# Reading a Binder Interface on a CopG-Type Protein

## The target and its site

The target is a ribbon-helix-helix protein, CopG domain-containing, from Archaea; the chain shown may be one domain of it. Proteins of this family are typically small DNA-binding proteins.

Target sequence: MSERLSIVVPKDLNKEIEDLQKILKMDKSTLIRYLLSKSIEEIRIETAINEYRNEKVSFGKASEIAGVNLWRFIDICHQNNIPLKFSKDDAQVGIDFVEKFDFDEYETLMKKKLKNVD

The binder is a 71-residue minibinder with three helices.

Starting binder sequence: GYEELMKAFDSLQDAIQEYKDLLTDKELDFFVFRVWDYRKGVEKGLVSLEKAMRFLIAMSAKAIPIIEENQ

Every structure and every outcome here is computed, not measured, so any effect on binding is a prediction, and whether these proteins really bind is unknown.

The site on the target is largely greasy and aromatic. W71 is its most visited residue: in the starting model, Q13 and I16 from binder helix 1 and V32, V35 and W36 from helix 2 all touch it. Beside it, binder F33 sits among target F59, I74, L84 and F86. Binder helix 3 covers a second patch, target F97, V98, F101, F103 and Y106. Polar groups edge the site: target E64 pairs with binder K20, and target D75 with binder W36 and K40.

Each mutant below is built on the template, the best design so far, and judged against it. Try to answer before reading the result.

## Helix 3 over F97 to Y106

Does the R54N + F55Y variant weaken or strengthen the association of the binder with the target? Both residues are on binder helix 3. In the template, R54 lies against target F103 and F55 against target V98.

Result: Weakens it, by a plain margin in the prediction. The template is unchanged. N54 still meets F103 and Y55 still meets V98, so the listed contacts don't explain the drop.

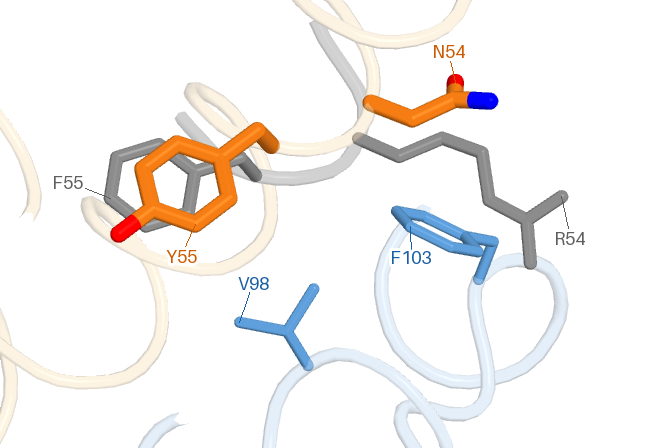
F55Y and R54N near target V98 and F103, with the old side chains gray, the new ones orange and the target's residues blue. These views use one predicted model apiece and draw its polar contacts as dashes; a bond that most other predictions lack is treated as absent in the text.

Suppose someone swapped in I16M + A61H. Would that be an upgrade for binding? I16, on binder helix 1, rests on target W71. A61, on helix 3, nestles against target F101 and Y106.

Result: No, a large predicted downgrade, and the template stays. M16 keeps W71, but the binder shifts in the model, H61 has no lasting contact with the target, and A58 loses F103. Histidine is bigger and more polar than alanine, which may suit this snug aromatic spot poorly, though the pair was tested together.

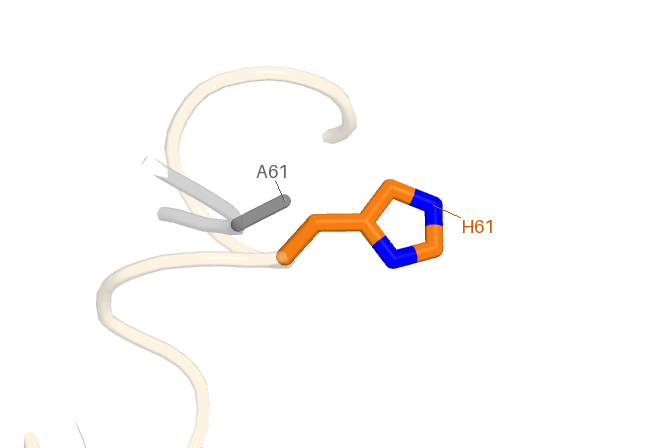
A61H, with the old binder laid onto the new pose; no target residue is close enough to be drawn.

## The middle of helix 2

What's the likely effect of V32A + F33M? Both are on binder helix 2. V32 touches target F59, L70 and W71, while F33 fills the space between target F59, I74, L84 and F86.

Result: Likely a large loss in binding, so the template stands. The model finds no placement it can trust, so there are no new contacts to read. One inference is that both edits give up greasy or aromatic bulk where the target is greasy; the test can't say which matters more.

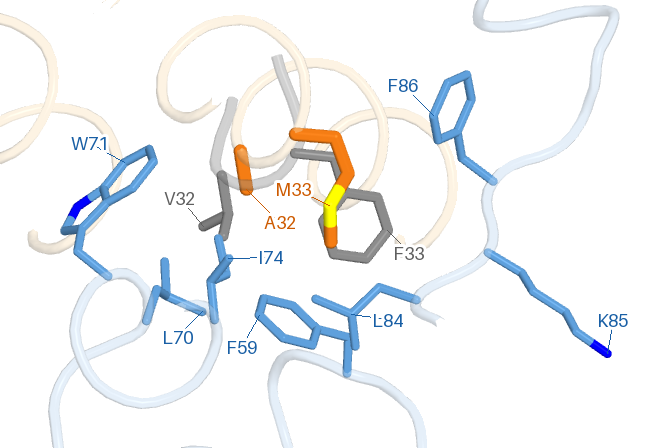
F33M and V32A near target F59, L70, W71, I74, L84, K85 and F86.

Does the V35Y + R54F variant weaken or strengthen the association? V35, on binder helix 2, sits on target W71. R54, on helix 3, again covers target F103.

Result: Weakens it, and by a large predicted margin. The template is kept. Once more the model offers no dependable pose. Tyrosine is much larger than valine and may crowd the W71 contact, but that is only an inference, and R54F came along with it.

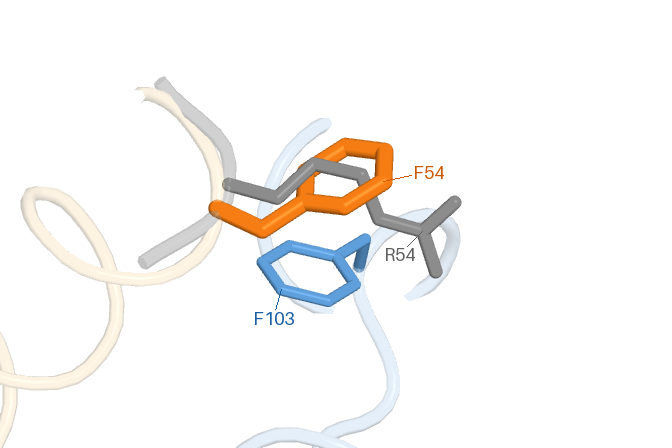
R54F near target F103, with the variant laid onto the earlier design's pose.

Suppose someone swapped in Y19N + D37Y. Would that be an upgrade? Y19, on binder helix 1, and D37, on helix 2, both lack a steady contact with the target in the template.

Result: Yes, a plain predicted upgrade, and both edits carry forward in a new template. N19 still touches nothing steadily, while Y37 now lies on target F86 and A91. Nearby, R34 gains a hydrogen bond to the backbone of target D90, and A58 trades F103 for V98. An aromatic ring in place of a charge plausibly suits F86, though Y19N isn't separated from it.

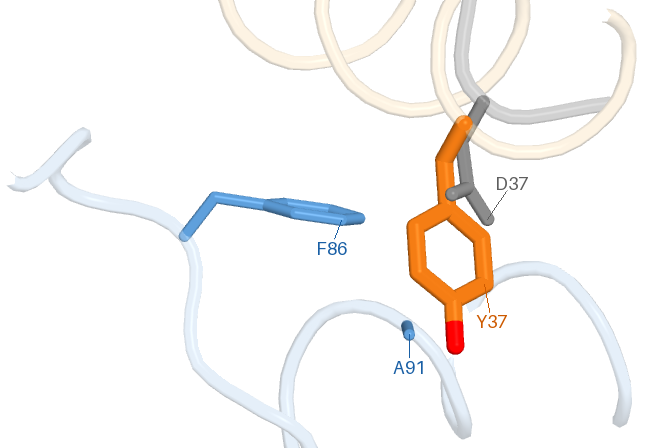
D37Y near target F86 and A91.

## Helix 1, helix 3 and the S58 edge

What's the likely effect of Q17A + A58K? Q17, on binder helix 1, packs against target N69 and L70 and hydrogen-bonds to the backbone of L70 through its side chain. A58, on helix 3, touches target F97, V98 and F101.

Result: Likely a large loss in binding, so the template stays put. The pose moves. A17 only grazes N69, L70 and W71, and K58 keeps F97 alone. Alanine can't replace glutamine's side-chain hydrogen bond, and a long charged lysine is a doubtful fit among aromatics. Either could contribute.

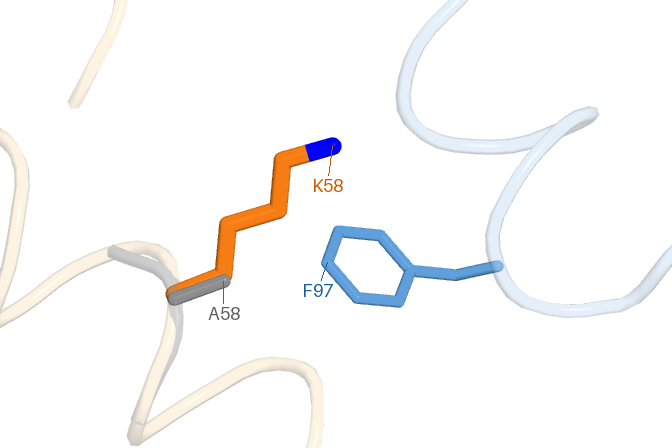
A58K near target F97, with the old binder laid onto the new pose.

Does the D25L + V35I variant weaken or strengthen the association? D25, on binder helix 2, packs on target S58 and hydrogen-bonds to it. V35 keeps its place on target W71.

Result: Weakens it, with a large predicted drop, and the template is retained. L25 still leans on S58 but no longer hydrogen-bonds to it, as expected of a side chain with no polar group. I35 still touches W71, so its share of the loss can't be read from contacts.

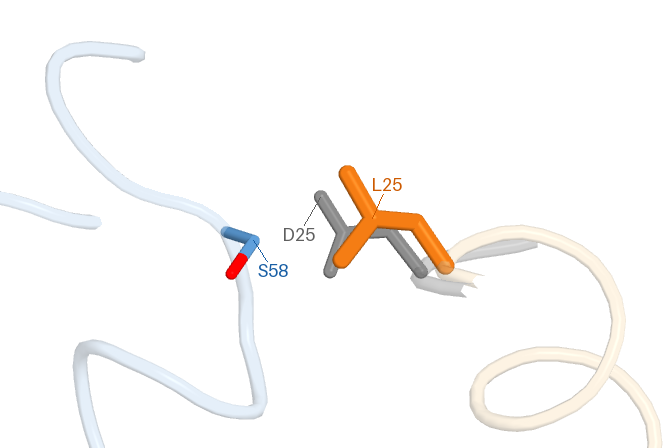
D25L near target S58.

Suppose someone swapped in M59H + K62R. Would that be an upgrade? Both residues are on binder helix 3, and both rest on target F97.

Result: No, a large predicted downgrade; the template is untouched. H59 and R62 both still reach F97, R34 gains G94, and A58 loses V98. Such small changes don't account for so large a fall. Histidine is more polar than methionine, which may count against it beside F97.

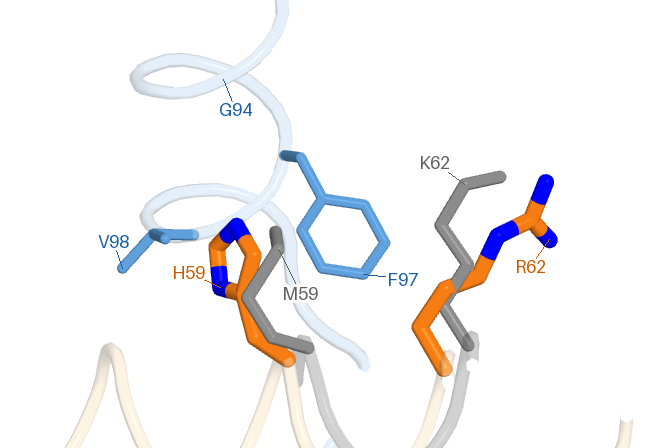
M59H and K62R near target G94, F97 and V98.

## Around W71 and its neighbors

What's the likely effect of I16V + F33H? I16 of helix 1 sits on target W71. F33 of helix 2 still lies among target F59, I74, L84 and F86.

Result: Likely a large loss in binding, leaving the template as it was. V16 holds on to W71. H33 keeps I74, L84 and F86 but drops F59, and D25 loses its hydrogen bond to S58. Histidine is aromatic yet more polar than phenylalanine, a plausible handicap in a greasy setting.

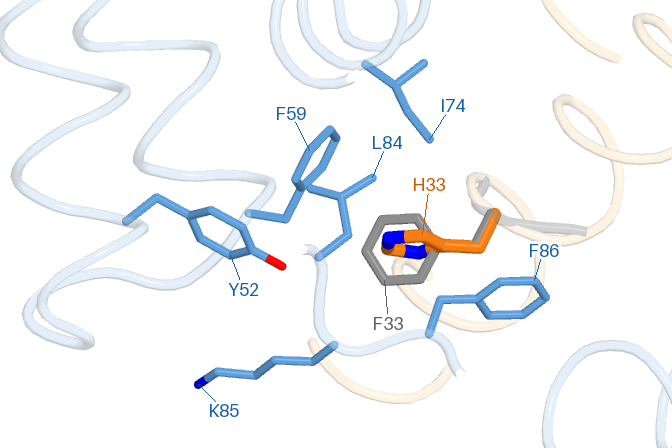
F33H near target Y52, F59, I74, L84, K85 and F86.

Does the V35M + R54L variant weaken or strengthen the association? V35 of helix 2 packs on target W71, and R54 of helix 3 on target F103.

Result: Weakens it, again by a large predicted margin, and the template holds. The model can't settle the pair into a credible pose, so no contact explains the loss. Methionine and leucine are both greasy, so greasiness alone is evidently not enough for this pair.

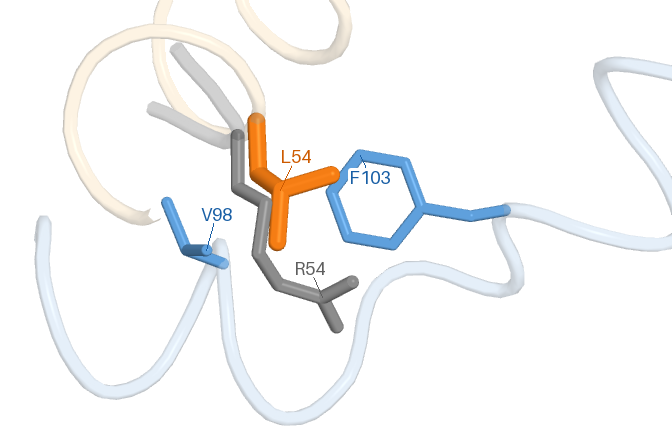
R54L near target V98 and F103.

Suppose someone swapped in Q13M + F30L. Would that be an upgrade? Q13, on binder helix 1, packs on target W71 and hydrogen-bonds to it through its own backbone. F30, on helix 2, makes only glancing contact with target V93.

Result: No, a large predicted downgrade, so the template remains. No pose is reliable enough to interpret. Methionine still has a backbone, so the edit doesn't directly remove the hydrogen-bonding group; the cause stays open.

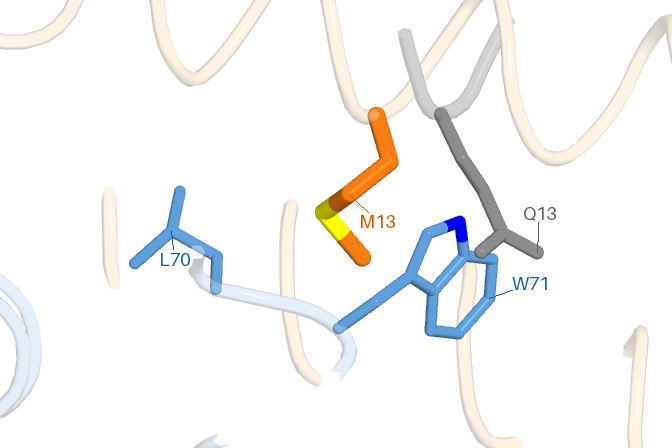
Q13M near target L70 and W71.

What's the likely effect of Q13N + A58S? Q13 has the same two contacts with target W71. A58 of helix 3 sits against target F97, V98 and F101.

Result: Likely a large loss in binding, and the template is kept. The predicted pose is too uncertain to give new contacts. Serine is close to alanine in size but adds a polar group, which may be unwelcome among those greasy residues; Q13N could equally be to blame.

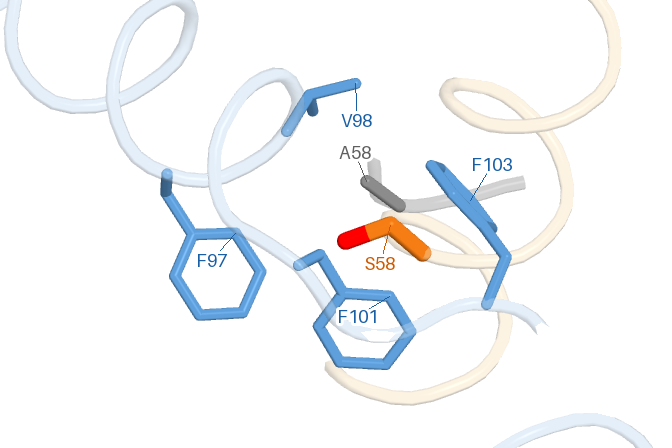
A58S near target F97, V98, F101 and F103.

## The D75 and F86 side of helix 2

Does the R34N + W36Y variant weaken or strengthen the association? Both are on binder helix 2. R34 packs on target F86 and hydrogen-bonds to the backbone of D90. W36 packs on target W71, I74 and H78 and hydrogen-bonds to D75.

Result: Strengthens it, plainly, in the prediction; both edits join the template. Y36 keeps every contact W36 had, including the hydrogen bond to D75. N34 merely brushes F86, A91 and G94, and K40 loses its salt bridge with D75, while F30 now packs on V93 and G94. Tyrosine pairs an aromatic ring with a polar group, which suits this mixed spot, but the gain belongs to the pair.

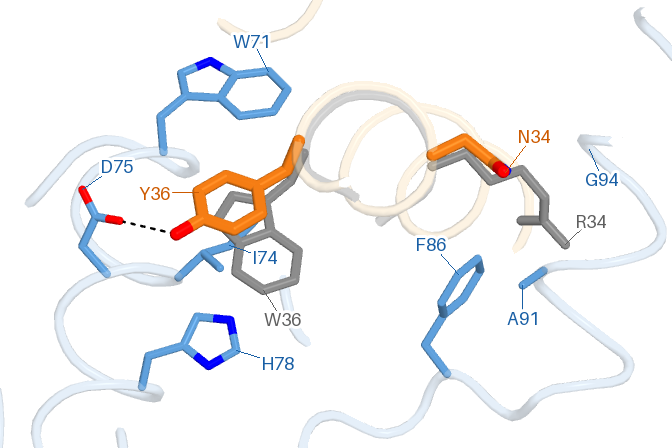
W36Y and R34N near target W71, I74, D75, H78, F86, A91 and G94.

Suppose someone swapped in F33E + R54E. Would that be an upgrade? F33 of helix 2 touches target F59, I74, L84 and F86, and R54 of helix 3 touches target F103.

Result: No, a large predicted downgrade, and the template is unchanged. E33 contacts F86 and A91 instead, leaving F59, I74 and L84. E54 stays on F103. Binder K26 gains a salt bridge with target D90, without rescuing the design. A charge is likely a poor substitute for a ring at this greasy spot.

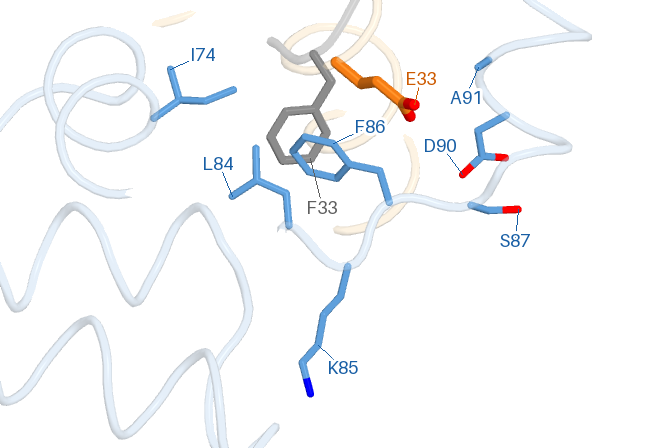
F33E near target I74, L84, K85, F86, S87, D90 and A91.

## From F59 across to Y106

What's the likely effect of V32A + L46K? V32 of helix 2 now touches target F59, L70, W71 and I74. L46, in a binder loop, has no steady target contact.

Result: Likely no real change, so the template stays. A32 keeps only W71, and K46 still touches nothing steadily. The contacts don't show why losing three neighbors costs so little.

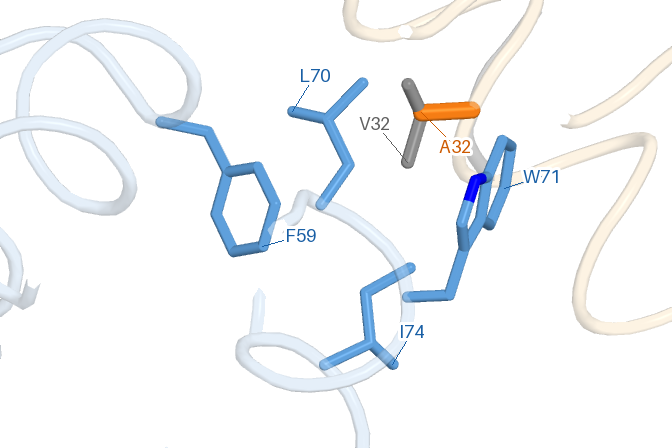
V32A near target F59, L70, W71 and I74.

Does the F33R + I57W variant weaken or strengthen the association? F33 keeps its four greasy neighbors, target F59, I74, L84 and F86. I57, on binder helix 3, packs on target F103 and Y106.

Result: Weakens it, by a large predicted margin, and the template stands. R33 touches only F86 and A91, while W57 keeps F103 and Y106 and adds E107. Arginine, like glutamate before it, puts a charge where the neighbors are greasy, a likely though unisolated cause.

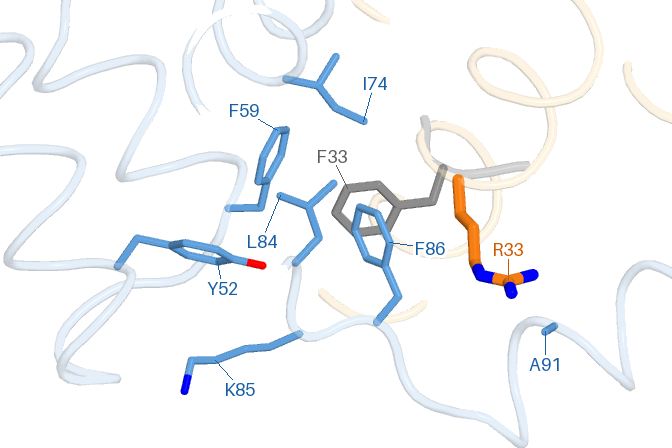
F33R near target Y52, F59, I74, L84, K85, F86 and A91.

## What this target wants from a binder

The overall best is the R34N + W36Y mutant, which also carries Y19N and D37Y. It is predicted to be far better than the starting design.

Final binder sequence: GYEELMKAFDSLQDAIQENKDLLTDKELDFFVFNVYYYRKGVEKGLVSLEKAMRFLIAMSAKAIPIIEENQ

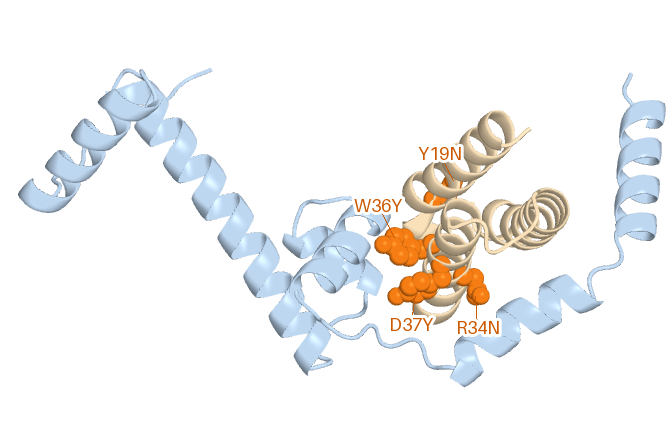
The whole final complex, target pale blue and binder pale orange, with the side chains that differ from the start as orange spheres.

The predictions favor phenylalanine at binder position 33, facing target F59, I74, L84 and F86. Methionine, histidine, glutamate and arginine there all fall in losing pairs, so charge in particular is best avoided. Position 32 looks more forgiving: V32A loses beside F33M but is neutral beside L46K.

Around target W71, they favor keeping Q13, I16 and V35, since every pair that changes one of them loses. At position 35 even the greasy isoleucine and methionine appear in losing pairs, so a compact valine seems the safer choice. Next door, tyrosine at 36 offers a ring for W71, I74 and H78 and a hydrogen bond for D75. Tyrosine at 37 reaches H78, L84 and F86 in the final model. Both arrived in winning pairs, so their separate worth is unproven.

On helix 3, the predictions favor small, nonpolar alanines at 58 and 61 against the F97 to Y106 patch; lysine, serine and histidine come with losses. R54 also seems worth keeping, as asparagine, phenylalanine, leucine and glutamate all sit in losing pairs. At the polar edges, they lean toward D25 for S58 and Q17 for the backbone of L70, each tested only once and in company.